# Substitutions in a minibinder against ribosomal protein eS6

The target was small ribosomal subunit protein eS6 from Thermoplasma volcanium.

Target sequence: MANSLAIIADPKTGKTYKREIPSERMSSLIGRKIGEEVDGVFFDLVGYKMKITGGSSVDGFAMRPDLQTQGKKQILVKYTSGYRGKNGIRKRITARGSIIGSDITQINLKITQYGPTPIEEKKDDQQA

Starting binder sequence: MDLEWLRRILKELLYLLKNRKLSAAEVQRQFEEAIKLFPDDDPEVRRLKRRFKEAFNRIVEEQ

The two are predicted to dock like this:
């Protein structure tokens, strides 16, 4: 699979739109992080602006906005429930950082500025 | 290299400029962002940039 998937949320309508992004265009996003605004031209939405809200790696790890890294890192977190959480016990988990890298296969965005052209559902967003 | 995507984007930018649906400043900014994806030394990329700039200037002059 040469393409990455962009999931674009429209907060006005509550709809989401899927765009397959060639790896060549996805390379323009490498190095950007959760919270950064990007131009919609990369997703065929000329005049729009969007904010990166998250993403997923090829390994299935979701990006964490609180890690300022471009990769996977083991971090210590507290258990959130059960007796281990009440005792303050920490566990080591693998987390994916907030900076876009070549391992990201899905990126989530939300529209922050609307362009003049209506958003159209593409045929390849429909399940055949 | 996705030159067909670039051609489509540049055509849409000129359409939006001509129909006053997007400001000239914003069209210029989005042109610059799109063209960054392509090598500066590709002859077809250079031709597309020249044609875009000529059309852009003509449209702005007419408005």
């Amino acid at each position: 699979m040469a393409n990455s998937l962009a999931i674009i949320a429209d907060p006005k309508t509550g709809k989401t739109y899927k765009r397959e992004i060639p790896s060549e265009r996805m390379s323009s996003l490498i190095g950007r992080k959760i919270g950064e605004e990007v131009d919609g031209v990369f997703f065929d939405l000329v005049g729009y602006k969007m904010k990166i809200t998250g993403g997923s790696s090829v390994d299935g790890f979701a990006m964490r906005p609180d890690l300022q890294t471009q990769g996977k890192k083991q971090i210590l977190v507290k258990y959130t429930s059960g007796y281990r959480g009440k005792n303050g016990i920490r566990k080591r988990i693998t987390a994916r950082g907030s900076i876009i890298g070549s391992d990201i296969t899905q990126i989530n965005l939300k529209i922050t500025q609307y362009g003049p052209t209506p958003i159209e559902e593409k045929k390849d967003d429909q399940q055949a | 290299m996705d030159l067909e995507w670039l051609r489509r984007i540049l055509k849409e930018l000129l359409y939006l400029l001509k129909n006053r649906k997007l400001s000239a400043a914003e069209v210029q900014r989005q042109f610059e962002e799109a063209i960054k994806l392509f090598p500066d030394d590709d002859p077809e990329v250079r031709r597309l940039k020249r044609r875009f700039k000529e059309a852009f200037n003509r449209i702005v002059e007419e408005q």

All structures and changes in binding described here were computed, not measured.

## The two binder helices and their connecting loop

The first step, W5R+Q30N, reduced predicted binding relative to the starting design, which remained the reference. It exchanged an aromatic ring on the binder's first helix for a positive charge and shortened an amide side chain on the second. Neither design could be placed reliably on the target, so contacts could not explain the loss.

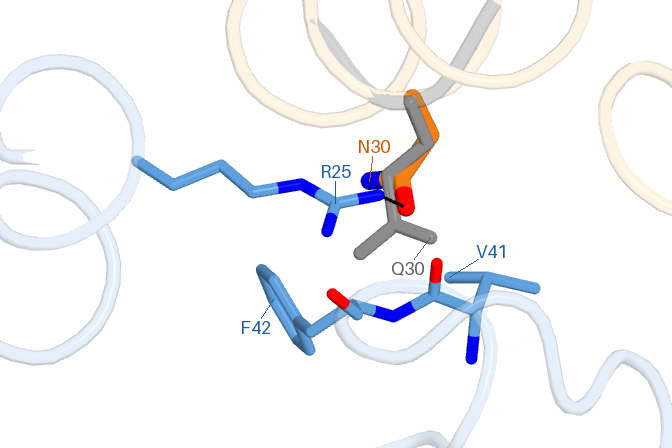
Q30N near target Arg25, Val41 and Phe42, with the old binder laid onto the new pose, the old side chain in gray, the new one in orange and target residues in blue. Here and below, any dashes link polar atoms that lie close in one sampled model; the text goes by what most predictions agree on, which may be fewer bonds.

Q30N alone also came out behind in the prediction. Removing a methylene from binder Gln30 was therefore unfavorable in this background, although the binding mode was too uncertain to say why.

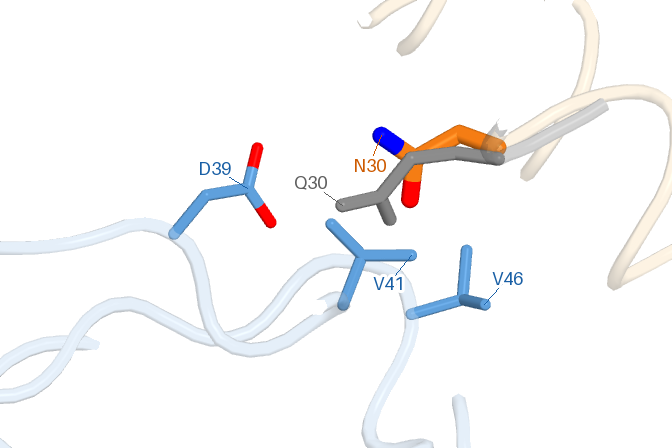
Q30N with target Asp39, Val41 and Val46, the old binder superposed on the new pose.

With Q30N+E33I, predicted binding was about unchanged, and the reference stayed. Since Q30N alone had lost ground, replacing the binder's acidic Glu33 with a hydrophobic residue seemed to compensate. There was still no dependable pose to show how.

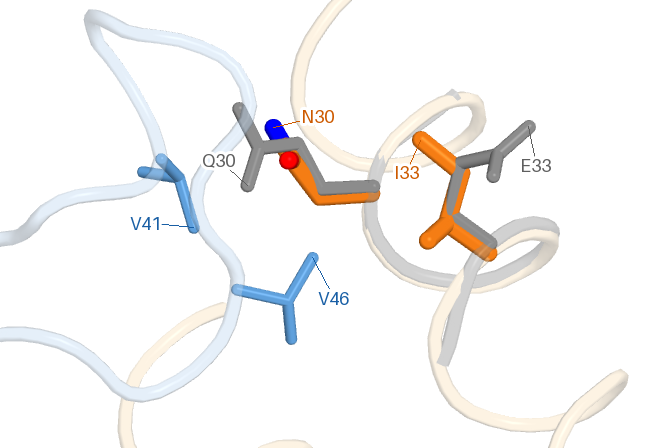
Q30N+E33I beside target Val41 and Val46, with the old binder overlaid on the new pose.

R8H+E12V was predicted to bind worse. The pair removed opposite charges a turn apart on the first helix, where they could have stabilized one another, but without a settled interface the cause remained open.

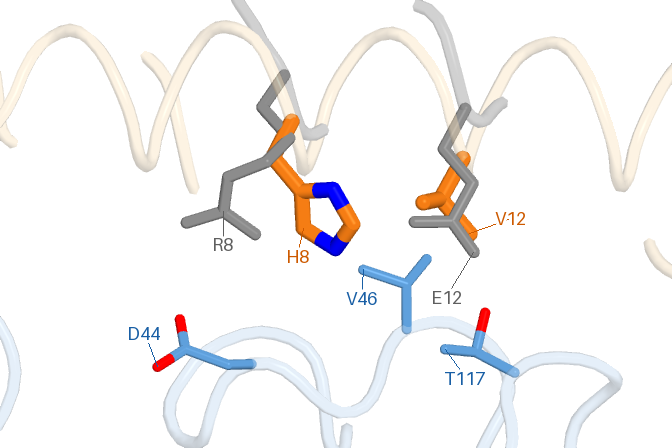
R8H+E12V with target Asp44, Val46 and Thr117.

L16F+L22Q left predicted binding much as it was and was not kept. An aromatic ring on the first helix and a polar amide in the loop still gave no clear placement. Both may have been neutral, or their effects may have cancelled.

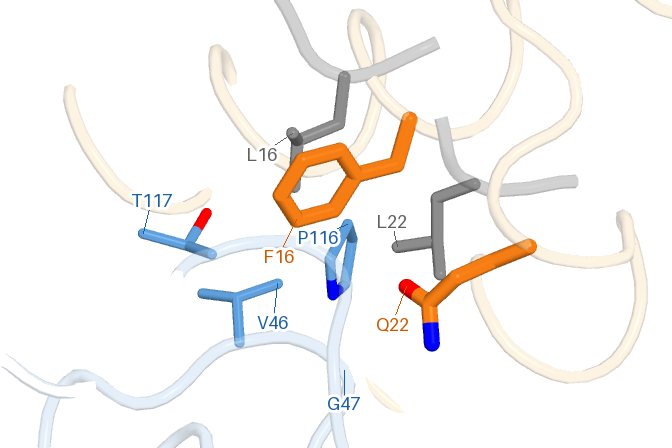
L16F+L22Q near target Val46, Gly47, Pro116 and Thr117.

The next step, W5V, was predicted to weaken binding. Valine offers much less surface than the binder's Trp5 and is less suited to a helix. Either property might have mattered, though there were no trustworthy contacts to check.

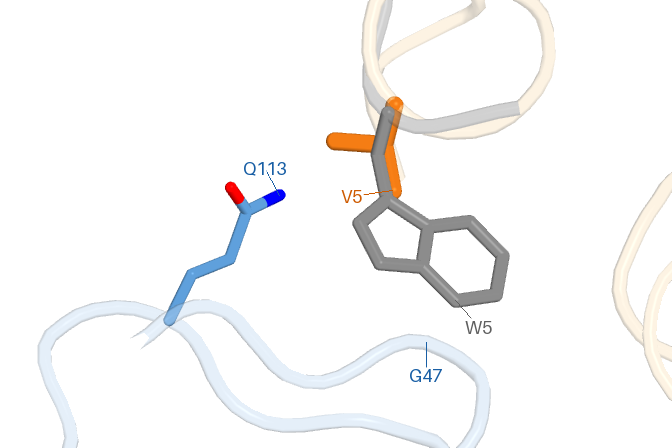
W5V with target Gly47 and Gln113, the old binder laid onto the new pose.

## Binder position 16, the loop and the second helix

L16W improved predicted binding and became the reference. Whereas the Leu16 design had no well-defined position, the binder now settled with Trp16 against target Pro116 and hydrogen-bonded to target Thr117. An indole suits such a loop, offering a flat face to the proline ring and an NH to a nearby oxygen. Leucine can offer neither, which plausibly explained the gain.

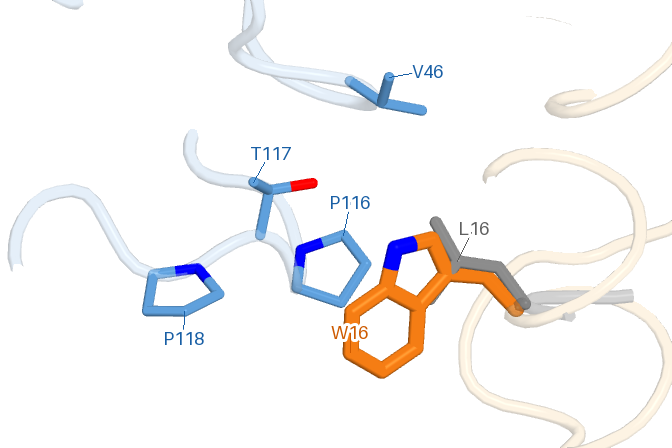
L16W alongside target Val46, Pro116, Thr117 and Pro118.

Against this new reference, L22M probably reduced predicted binding. Binder Leu22 had rested on target Pro116, and methionine kept that contact while reaching target Val46 and Gly47. Elsewhere, binder Arg8 gained a salt bridge to target Asp44 and binder Glu12 met target Thr117, but binder Glu26 approached the similarly charged target Asp39. That repulsion, or methionine's flexibility, may have offset the added contacts.

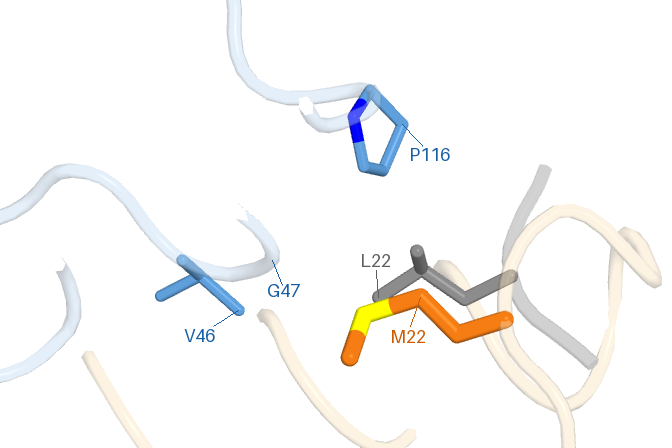
L22M with target Val46, Gly47 and Pro116.

K21V+E33R came out far behind in the prediction. In the reference, binder Lys21 lay against target Pro116, and binder Glu33 sat close to target Asp39. Reversing the charge at position 33 might have relieved that repulsion, yet the double variant no longer docked convincingly. The damage could not be assigned to either substitution alone.

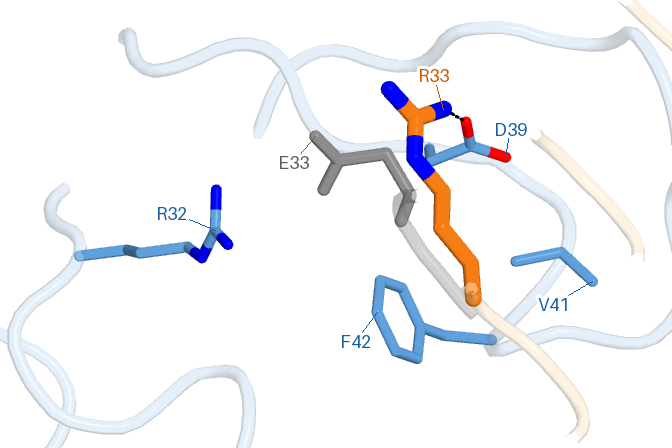
E33R with target Arg32, Asp39, Val41 and Phe42.

Q30N+L37I was predicted to bind better, and both substitutions were carried forward. Binder Gln30 had only grazed target Asp39, Val41 and Gly47, whereas Asn30 made a hydrogen bond to the Gly47 backbone. Further along the second helix, Leu37 had contacted target Ser28 and Phe42; Ile37 kept Phe42 and exchanged Ser28 for target Glu24 and Arg25. Binder Ile9 also came to rest on target Val46.

Together these changes suggested a better seating of both helices. Q30N had been unfavorable in the starting design and L37I was never tried alone, so the credit belonged to the pair in this background.

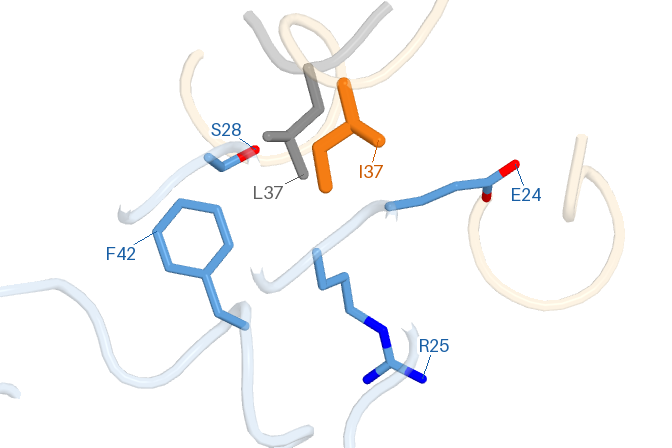
L37I among target Glu24, Arg25, Ser28 and Phe42.

E33V came out slightly ahead in the prediction and joined the reference. Binder Glu33 had formed a salt bridge with target Arg32 while lying against target Phe42 and the negatively charged Asp39. Valine gave up the salt bridge, removed the repulsion and fitted against target Asp39, Val41 and Phe42. That trade could explain why the gain was small, and it agreed with the earlier hint from E33I that a hydrophobic residue suited this position.

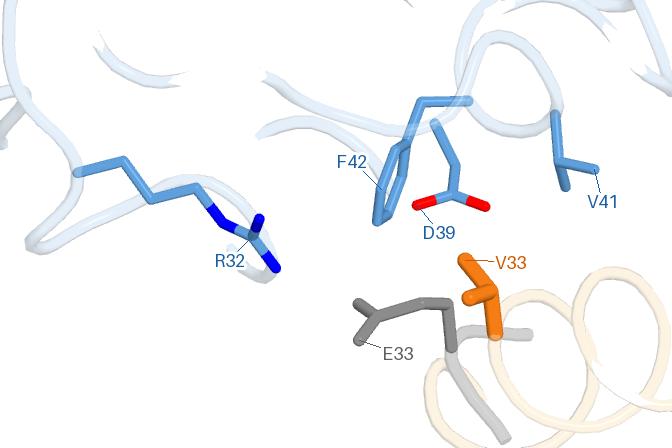
E33V beside target Arg32, Asp39, Val41 and Phe42.

## Around target Val41, Asp44, Val46 and Pro116

Predicted binding was reduced by W5R+V33I. Binder Trp5 had leaned on target Arg25 and Val41 and hydrogen-bonded to target Asp44. Arg5 made a salt bridge with Asp44 and hydrogen bonds to the backbone of target Val41 and Phe42, but it also put a positive charge beside Arg25. Binder Ile33 retained target Asp39 and Val41 while losing Phe42.

The changes spread further. Binder Glu26 and Arg29 gained contacts with target Gln113 and Asp39, respectively, while binder Asp2 approached the acidic target Glu24. Binder Ile9 came away from target Val46, and binder Ile37 from target Phe42. The new polar bonds apparently did not repay the repulsion and lost hydrophobic packing, although the two substitutions were not separated.

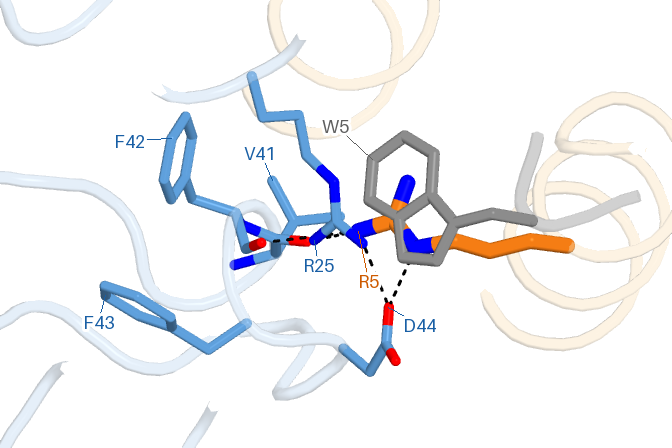
W5R with target Arg25, Val41, Phe42, Phe43 and Asp44.

L22Q was predicted to weaken binding greatly. Binder Leu22 had covered part of target Pro116, and with glutamine there the complex lost its defined arrangement. A polar amide was presumably a poor partner for the proline ring. The same substitution had shown no net cost alongside L16F, but at that stage there was no established pose to lose.

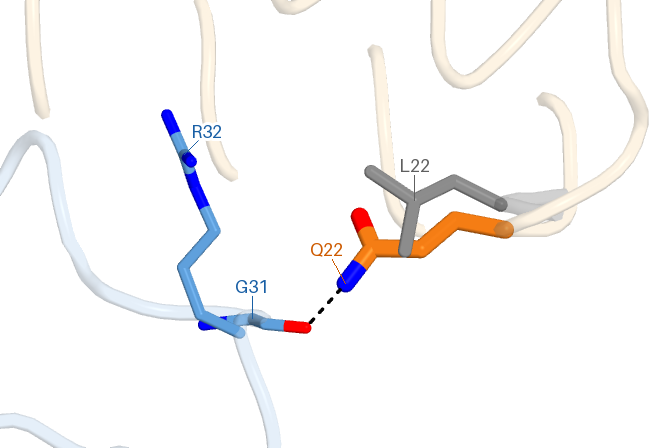
L22Q with target Gly31 and Arg32, the old binder superposed on the new pose.

I9N also fell far behind the reference in the prediction. Binder Ile9 had packed against target Val46, whereas Asn9 touched target Val41 and hydrogen-bonded to target Asp44 and Lys123. Binder Glu4 additionally gained packing and hydrogen bonds with target Gln127. Polar groups must shed water to make such bonds, so these likely offered little in return for the lost hydrophobic contact.

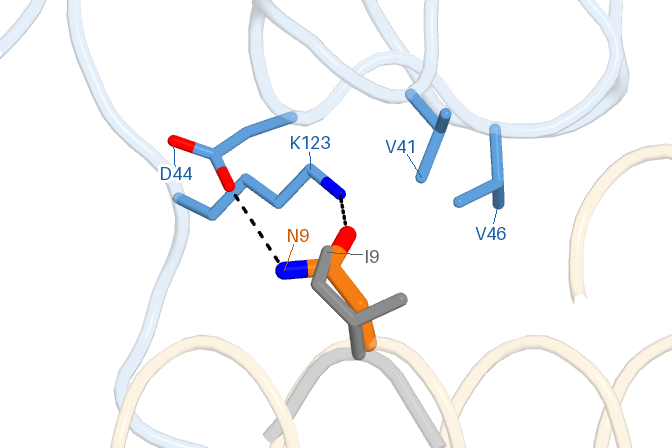
I9N near target Val41, Asp44, Val46 and Lys123.

With W5Y+N30W, the design was predicted to bind far worse. It could no longer be positioned with confidence, whereas the reference had placed binder Trp5 against target Arg25, Val41 and Asp44, and binder Asn30 at the backbone of target Gly47. Tyrosine may have failed to reproduce the indole's geometry, or tryptophan may have been too bulky at position 30; this step could not distinguish them.

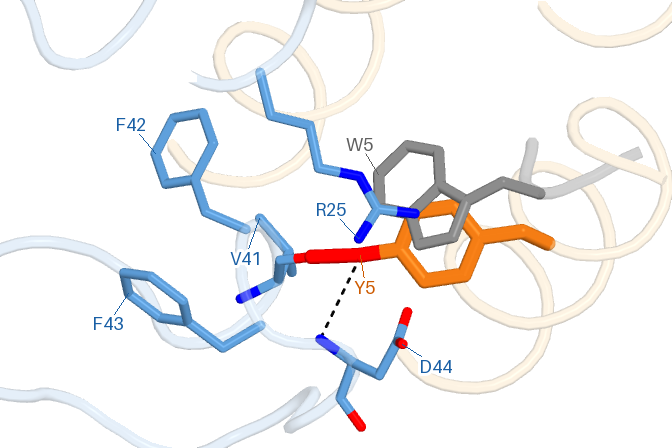
W5Y alongside target Arg25, Val41, Phe42, Phe43 and Asp44.

L13M left predicted binding essentially unchanged and was not adopted. Binder Leu13 had contacted target Val46, and methionine extended this to target Val41. Binder Asn30 also gained contact with Val46, while binder Arg29 lost its salt bridge to target Asp39. The gains and the loss appeared to balance.

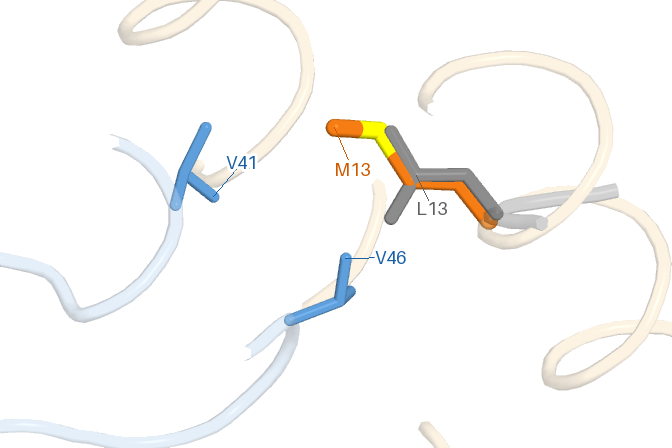
L13M with target Val41 and Val46.

## The interface as a whole

The best design carried L16W+Q30N+E33V+L37I. It was predicted to bind far better than the starting design, and its interface was modelled with moderate confidence.

Final binder sequence: MDLEWLRRILKELLYWLKNRKLSAAEVQRNFEVAIKIFPDDDPEVRRLKRRFKEAFNRIVEEQ

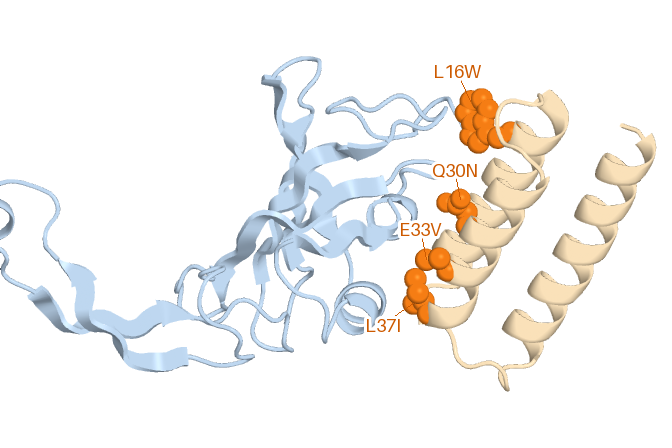
The final complex, with the target in pale blue, the binder in pale orange and the side chains that differ from the start as orange spheres.

The predictions favored a binder with well-fitted hydrophobic contacts supported by a few hydrogen bonds. On the first helix, that meant tryptophan at position 5 for target Arg25, Val41 and Asp44, and nonpolar side chains at positions 9 and 13 for target Val46, with leucine or methionine acceptable at 13. Target Pro116 and Thr117 were best served by tryptophan at binder position 16, with leucine at 22 also covering the proline. Binder Glu12, Lys21 and Arg29 made contacts too, but their individual contributions were not tested.

On the second helix, the favored combination was a short amide at position 30 for the backbone of target Gly47, a small hydrophobic residue at 33 for target Val41 and Phe42, and isoleucine at 37 for target Glu24, Arg25 and Phe42. The predictions argued against polar amides at binder positions 9 and 22, against shrinking binder Trp5 to valine and, more mildly, against an acid at 33 beside target Asp39. They did not reward extra hydrogen bonds or salt bridges that came at the expense of packing on target Val46 and Phe42.